Q: The target is a bacterial transcriptional regulator, possibly a single domain of it, and the binder is an antibody Fv.

Target sequence: MANEICPVRDVIARISDKWSILSIYALGAYGKLRFSELIHKIDGISHRMLTVTLRNLEGDGYIKRTVYAEVPPRVDYELTELGRSLMQELSGIIGWAEKNGKEILAFRNKK

Starting design: VH: EVKLVESGGGLVKPGGSLKLSCTASGIKLSWYIMSWVRQIPEKRLEWVASIRLTGSTNYPDSVKGRFTISRDNVRNILYLQMSSLRSEDTALYYCARLGNDSYWGQGTLVTVSS VL: DIVMTQAAFSNPVTLGTSASISCRSTKSIDDSDGFNDLYWYLQKPGQSPQLLIYQLSNLASGVPDRFSSSGSGTDFTLRISRVEAEDVGVYYCAQIDEFSATFGGGTKLEIK

The predicted pose of the binder on its target:
């Protein structure tokens, strides 16, 4: 059937990069943010990479982009309900990484 | 219509313990960083605990080791377990979501006195 | 550790005139592109604190545009362009991130 691609693999693949995870986490932790504020919260992300990341997250329904008719215009990003439910699941993985990070780094730095 | 309601405050002797509760409606506590902030009457606000999305917790040195924040995601209740209480812990304690959106309860008074 | 310092009282102001409230931090707050983790709260008499400004310069929902905030490094200012009676209260600056928060001592706005 035309829609019988593995949705689990596709969904996971589109959110498994560090920039997607960090963007979802920043919006979860801080709430609604402008593009420039997201650049600031996500250490090392480029303008181009954040643009691509936000387009993909918006395209999958995890974030919404809101344009306010102000002077100057304001554009905010925030998690949708779907995005917040995803963030809740990701928080388990992130928490696991925080708890086990010292041990993982110790193995990596064995030399 | 977010509503945060603190309870469990009261009078306690130095060295004692007290557990505060914050019942939330209109907001899922597990979706946000939640905090306890205290205020000595007519004085500054002081952050005393946060629980992050991951469940990890943070405390200032003034209360670290004595205070424990936790939450019950099913009942949507935030807790602050306080132990080894001192007179300087006397304050109005707020349950709050801090940051770019902000919600505060009305506070529950904790008095630590002999 | 960051300490946020405010004067306990503003200079008294006449209704309809401008007021400024200063805040200093002991460490530079990140101000890349003019954005940082600086917040302003108002506590009106008998009420819980309410958010006025987030991330240095963004107005919180429902806050009138006569409020503004500026600054960088260690020095920050909240400005109120046409003070109204409803603006009475204590103004707190704060540095807030995902790990912690630090509030200033608060500045009471006084009206003549």
């Amino acid at each position: 059937m035309a829609n019988e691609i593995c949705p689990v693999r596709d969904v996971i693949a589109r959110i498994s990069d560090k920039w997607s995870i960090l963007s979802i986490y920043a919006l979860g932790a801080y709430g609604k943010l402008r593009f420039s504020e997201l650049i600031h919260k996500i250490d090392g992300i480029s303008h181009r990479m954040l643009t691509v990341t936000l387009r993909n997250l918006e395209g999958d329904g995890y974030i919404k982009r809101t344009v306010y008719a102000e002077v100057p215009p304001r554009v905010d990003y925030e998690l949708t309900e779907l995005g917040r439910s995803l963030m809740q699941e990701l928080s388990g993985i992130i928490g696991w990484a925080e708890k086990n990070g010292k041990e993982i780094l110790a193995f990596r730095n064995k030399k | 219509e977010v509503k945060l309601v603190e309870s469990g405050g009261g009078l306690v002797k130095p060295g004692g313990s007290l557990k505060l509760s914050c019942t939330a409606s209109g907001i899922k506590l597990s979706w946000y960083i939640m905090s306890w902030v205290r205020q000595i009457p007519e004085k500054r606000l002081e952050w005393v605990a946060s629980i992050r999305l991951t469940g990890s917790t943070n405390y200032p040195d003034s209360v670290k080791g004595r205070f424990t924040i936790s939450r019950d995601n099913v009942r949507n209740i935030l807790y602050l377990q306080m132990s080894s209480l001192r007179s300087e812990d006397t304050a109005l304690y707020y349950c709050a979501r801090l940051g770019n959106d902000s919600y505060w309860g009305q506070g529950t008074l904790v008095t630590v006195s002999s | 550790d960051i300490v946020m310092t405010q004067a306990a009282f503003s200079n008294p102001v006449t209704l309809g005139t401008s007021a400024s409230i200063s805040c200093r931090s002991t460490k530079s707050i990140d101000d890349s592109d003019g954005f940082n983790d600086l917040y302003w709260y108002l506590q009106k008499p008998g009420q819980s604190p309410q958010l006025l400004i987030y991330q240095l310069s963004n107005l919180a929902s429902g806050v009138p545009d006569r409020f503004s905030s500026s600054g960088s490094g260690t020095d920050f200012t909240l400005r109120i362009s046409r003070v109204e009676a409803e603006d009475v209260g204590v103004y707190y600056c704060a540095q807030i991130d995902e790990f912690s928060a630090t509030f200033g001592g608060g500045t009471k706005l006084e009206i003549k």

How does the Fv sit?

A: All structures and outcomes here are computed, with binding judged from predicted interfaces rather than measured. Numbering is sequential along each chain; H: and L: mark the heavy and light chains, and unprefixed residues are the target's.

The site is mostly helical. CDR-H1 rests on Arg84 and Gln88, while CDR-H2 reaches from Tyr25 to Met87, Ser91 and Glu98. CDR-H3 meets Tyr30 and Lys32. The light chain covers Tyr25, Tyr30 and the stretch from Arg34 to Lys41. Each round mutates the parent, the best design so far.

Q: What happens with L:Y39Q in CDR-L1 and L:E98I in CDR-L3 together?

A: The pair is less likely to bind, by the model, so the parent stays. L:Glu98 hydrogen-bonds to Tyr25 and Tyr30, whereas isoleucine only packs against Ala29 and Tyr30. L:Gln39 also loses the tyrosine's faint touch on Tyr30. The missing hydrogen bonds may matter, but neither mutation is tested alone.

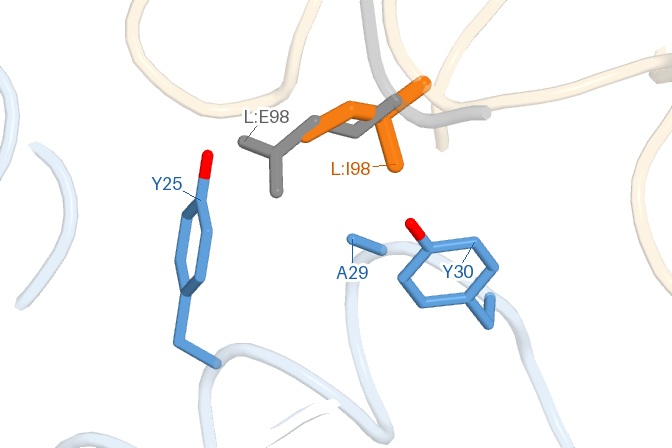
L:E98I near Tyr25, Ala29 and Tyr30, with the old side chain gray, the new one orange and target residues blue. These views use one predicted model apiece and draw its polar contacts as dashes; the discussion ignores those that don't recur across predictions.

Q: And L:D30T, in CDR-L1?

A: The model finds binding less likely, and the mutation is dropped. Neither residue holds a steady target contact, yet H:Asn100 stops packing on Tyr30 and L:Gln55 on Glu37. Any effect seems indirect.

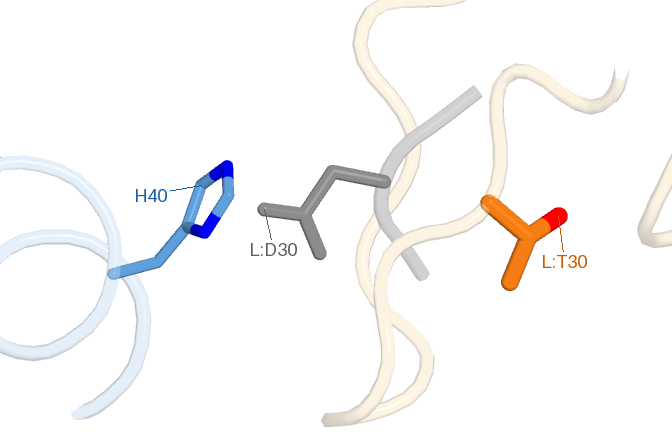
L:D30T, shown with His40.

Q: What about H:R97S, in CDR-H3?

A: The predicted chance of binding is about the same, so arginine remains. Serine removes a positive charge near Arg84 but makes no lasting contact itself. Relieving that possible repulsion brings no evident benefit.

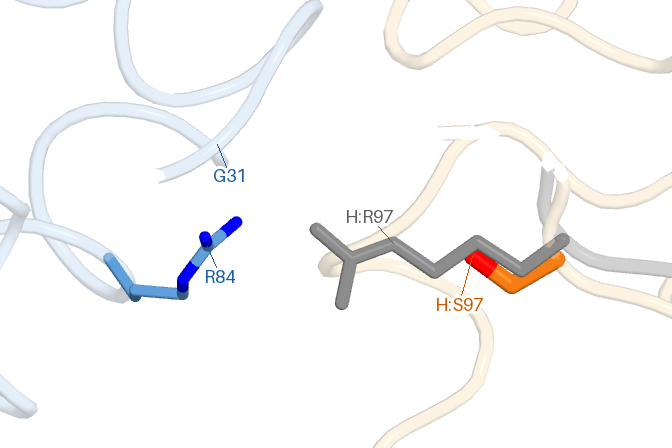
H:R97S, shown with Gly31 and Arg84.

Q: How does H:Y32D fare in CDR-H1?

A: It is far less likely to bind, by the model, and is discarded. H:Tyr32 packs against Arg84; with aspartate, the complex cannot be placed reliably. A negative charge might seem a natural partner for arginine, but the ring's broad surface probably serves better.

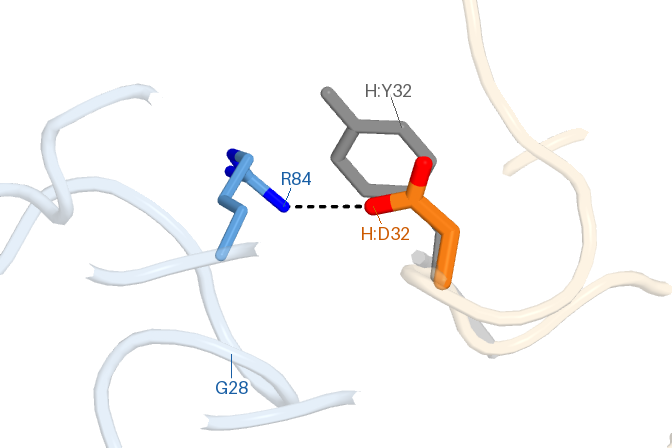
H:Y32D, shown with Gly28 and Arg84.

Q: What does H:N100Y do in CDR-H3?

A: Binding becomes more likely in the model, making this the parent. Asparagine's hydrogen bonds to the backbone of Tyr30 and Lys32 give way to a ring lying against Lys32. L:Tyr54 also settles on that lysine, and H:Trp31 on Ser85. Aromatic packing along lysine's long side chain plausibly repays the lost bonds.

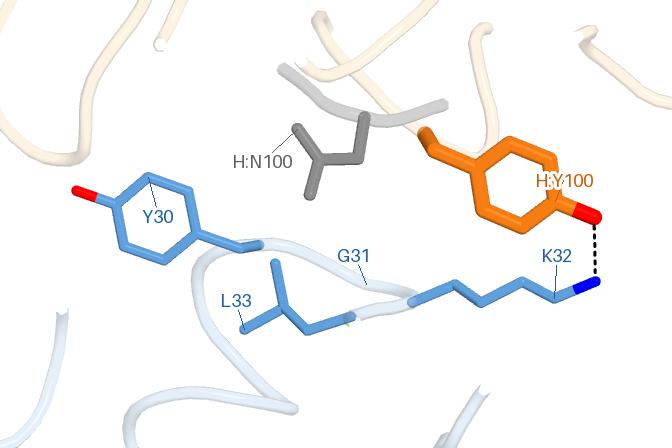
H:N100Y beside Tyr30, Gly31, Lys32 and Leu33.

Q: And H:Y100E at the same position?

A: The model rates it far less likely to bind, so tyrosine stays. Glutamate touches Gly31 and Lys32 without forming a salt bridge. Meanwhile L:Tyr54 leaves Lys32, and L:Gln55 leaves Leu33 and Glu37. An unpaired charge may be costly here.

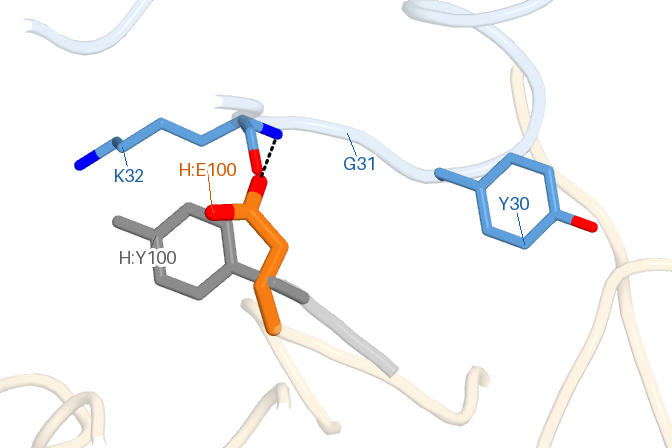
H:Y100E beside Tyr30, Gly31 and Lys32.

Q: What comes of L:F35L, in CDR-L1?

A: Binding is about as likely as before, by the model, and the parent is unchanged. In this parent the phenylalanine packs against His40 and Lys41, and leucine does likewise, suggesting that the ring is dispensable.

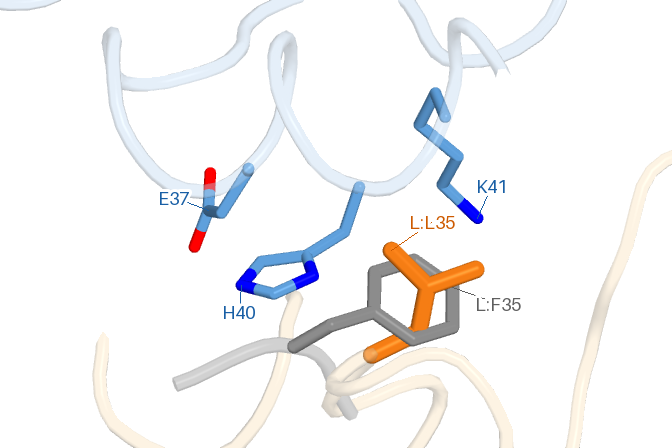
L:F35L, shown with Glu37, His40 and Lys41.

Q: How about L:D97A, in CDR-L3?

A: This variant is far less likely to bind, by the model, and is set aside. L:Asp97 only grazes Tyr30, yet alanine leaves the docking uncertain. So faint a contact does not explain the drop.

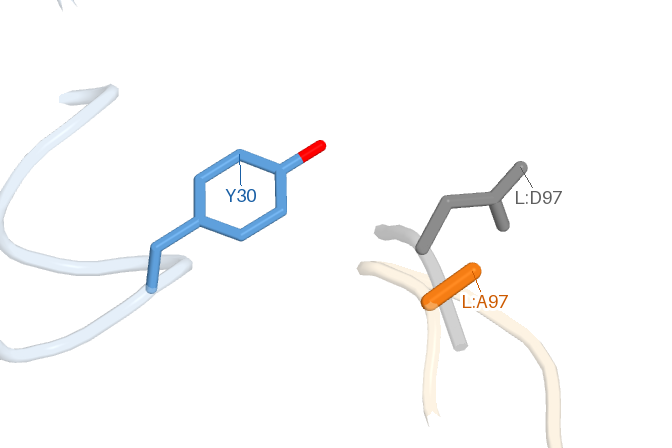
L:D97A, shown with Tyr30.

Q: What does H:Y32Q give?

A: A design less likely to bind in the model, so H:Tyr32 is retained. Glutamine loses the packing on Arg84 and merely brushes Gly28, though H:Thr54 gains contact with Ser91. As with aspartate, a smaller polar group seems a poor substitute for the ring.

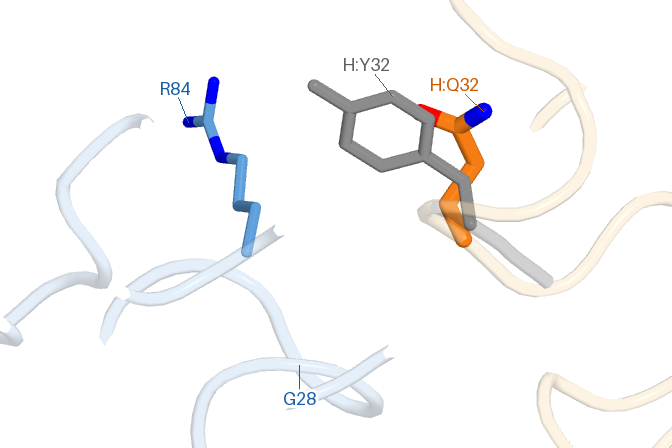
H:Y32Q, shown with Gly28 and Arg84.

Q: And H:G99L, in CDR-H3?

A: By the model it is more likely to bind, and it becomes the parent. Glycine makes no steady contact, while leucine packs against Tyr30, and H:Arg97 gains a hydrogen bond to the Ala29 backbone. Leucine probably helps by covering the aromatic ring, and perhaps by steadying the loop.

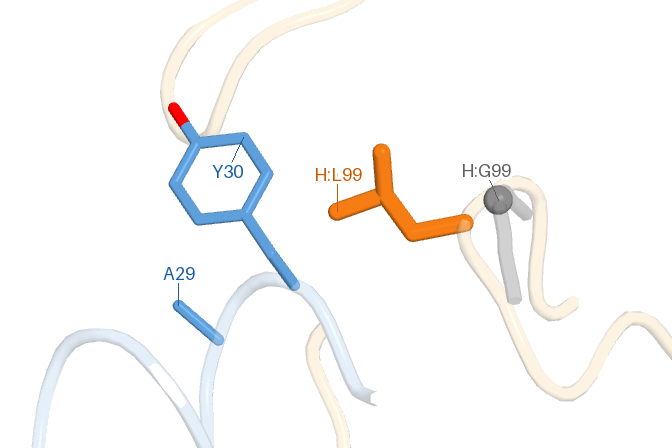
H:G99L beside Ala29 and Tyr30.

Q: What happens with L:D97N?

A: The modelled likelihood of binding hardly moves, and aspartate is kept. Asparagine grazes Tyr30 just as aspartate does, although L:Phe35 loses contact with Glu37. Given the alanine result, shape or polarity may matter more here than charge.

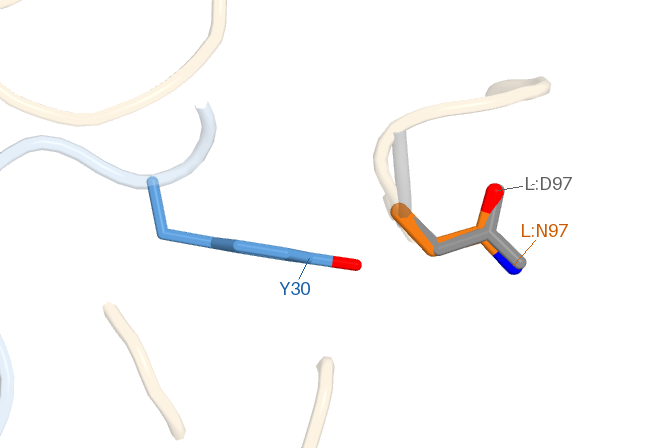
L:D97N, shown with Tyr30.

Q: How does H:L53Y do in CDR-H2?

A: It makes binding less likely, by the model, and is not adopted. Tyrosine keeps leucine's contacts, adds packing on Ala29 and Ser91, and hydrogen-bonds to the Tyr25 backbone. However, H:Arg52 loses its salt bridge to the target's Glu98, and H:Thr54 leaves Gly95. The bulky ring may displace its neighbours.

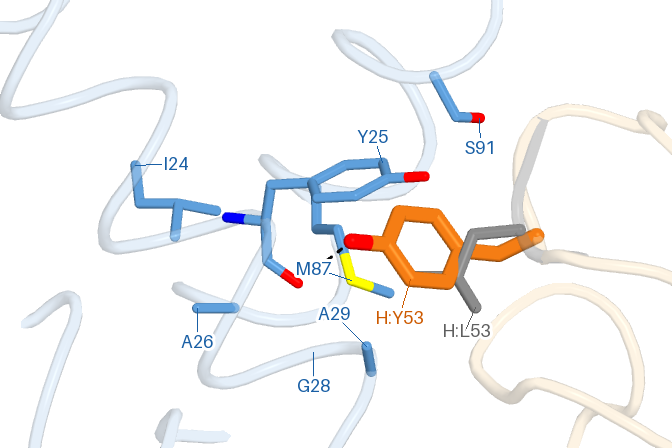
H:L53Y among Tyr25, Gly28, Ala29, Met87 and Ser91.

Q: What about H:L53M together with H:Y100N?

A: The model makes this combination more likely to bind, and both mutations pass into the parent. Methionine preserves leucine's contacts and adds Ala29, perhaps because it is flexible enough to fit without crowding. The restored H:Asn100 hydrogen-bonds to the backbone of Tyr30 and Lys32, and H:Arg97 gains a bond to the Tyr30 backbone, while L:Tyr54 leaves Lys32. Asparagine may suit the loop better with H:Leu99 beside it, but the two mutations' contributions cannot be separated.

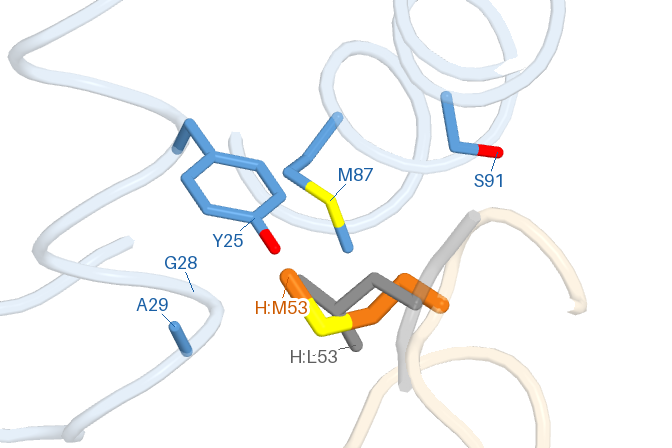
H:L53M among Tyr25, Gly28, Ala29, Met87 and Ser91.

Q: And H:W31Q, in CDR-H1?

A: It is about equally likely to bind, by the model, so tryptophan stays. Glutamine keeps the hydrogen bonds and packing with Arg84 and Gln88, which may be what counts here. Contact with Ser85 goes, as do H:Met53's bond to Ser91 and L:Glu98's packing on Tyr25, at no clear cost.

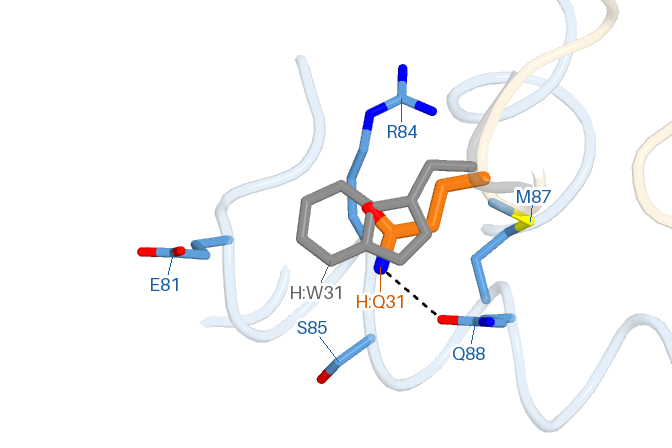
H:W31Q, shown with Arg84, Ser85 and Gln88.

Q: What does H:R97T do?

A: Binding is less likely in the model, and the parent stands. H:Arg97 now hydrogen-bonds to the backbone of Ala29 and Tyr30, which the short threonine does not reach. The arginine lacked those bonds when serine replaced it harmlessly, so its value probably depends on the surrounding loop.

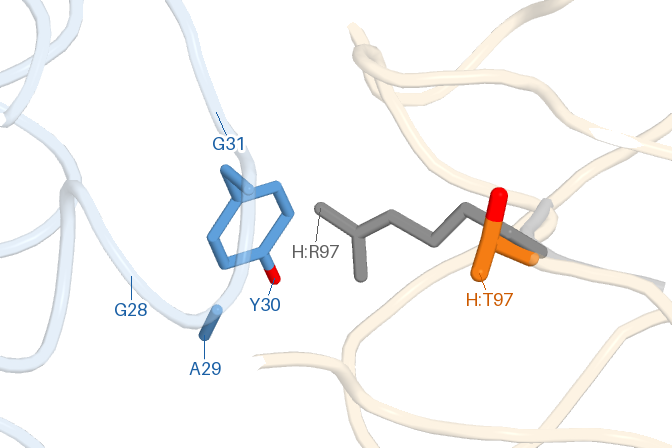
H:R97T, shown with Gly28, Ala29, Tyr30 and Gly31.

Q: How about L:D31S, in CDR-L1?

A: The model sees little change in the chance of binding, so the parent is kept. Serine gives up aspartate's hydrogen bond to His40 and gains nothing, suggesting that this bond contributes little.

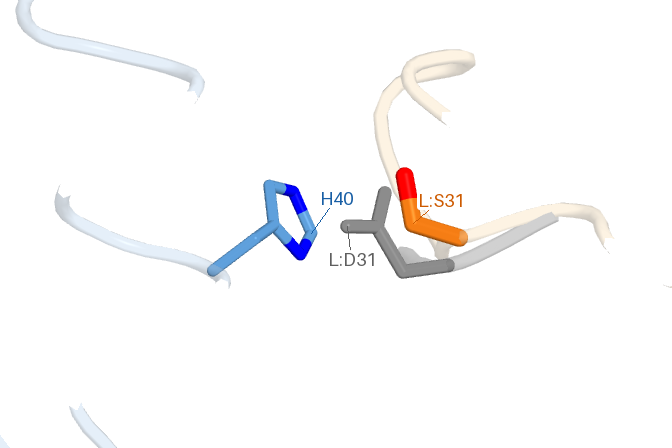
L:D31S, shown with His40.

Q: And H:D101K, in CDR-H3?

A: That design is far less likely to bind, by the model, and is rejected. H:Asp101 forms a salt bridge with Arg84, while lysine finds no steady partner. H:Arg97 also loses its bonds to Ala29 and Tyr30, and H:Asn100 its backbone-to-backbone bond with Tyr30. Reversing the charge near Arg84 probably unsettles the loop.

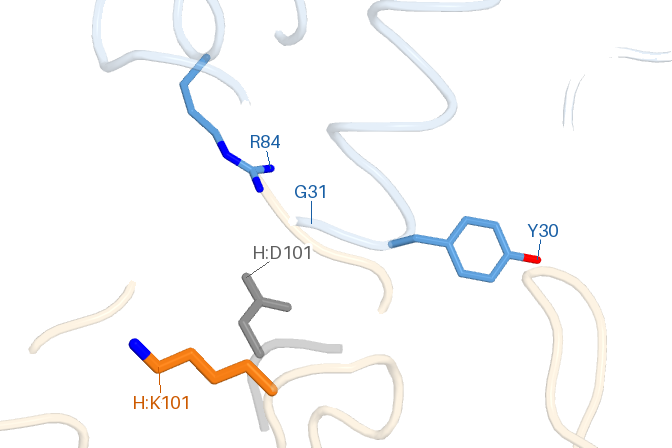
H:D101K, shown with Tyr30, Gly31 and Arg84.

Q: Which design comes out best overall?

A: The one carrying H:L53M and H:G99L, with H:Asn100 as at the start. By the model, it is far more likely to bind than the starting design, and its interface is predicted with confidence.

Final design: VH: EVKLVESGGGLVKPGGSLKLSCTASGIKLSWYIMSWVRQIPEKRLEWVASIRMTGSTNYPDSVKGRFTISRDNVRNILYLQMSSLRSEDTALYYCARLLNDSYWGQGTLVTVSS VL: DIVMTQAAFSNPVTLGTSASISCRSTKSIDDSDGFNDLYWYLQKPGQSPQLLIYQLSNLASGVPDRFSSSGSGTDFTLRISRVEAEDVGVYYCAQIDEFSATFGGGTKLEIK

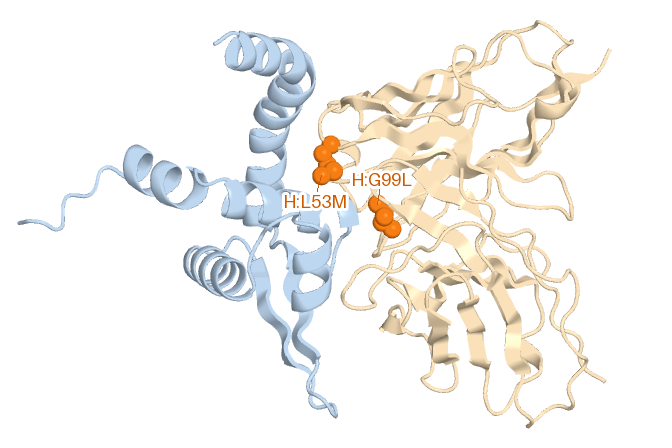
The whole final complex, with the target pale blue, the binder pale orange and side chains that differ from the start as orange spheres.

Q: What does this target want from a binder?

A: The predictions favor a close fit around Ala29 to Lys32 and around Arg84. At the former, they favor hydrophobic H:Leu99 against Tyr30, with H:Arg97 and H:Asn100 bonding to the exposed backbone; tyrosine at H:100 also does well in an earlier parent. At Arg84, they favor a ring at H:32 and a negative charge at H:101.

Between Tyr25 and Met87, the model prefers a hydrophobic, nonaromatic side chain at H:53, with H:Arg52 still reaching the target's Glu98. In the light chain, it favors keeping L:Asp30, aspartate or asparagine at L:97 and, more tentatively, L:Tyr39 and L:Glu98. Positions H:31, L:31 and L:35 tolerate the substitutions tried.

The predictions argue against small polar residues at H:32, tyrosine at H:53, threonine at H:97 in the improved loop, glutamate at H:100, lysine at H:101 and alanine at L:97. Extra contacts appear to help only when the neighbouring ones survive.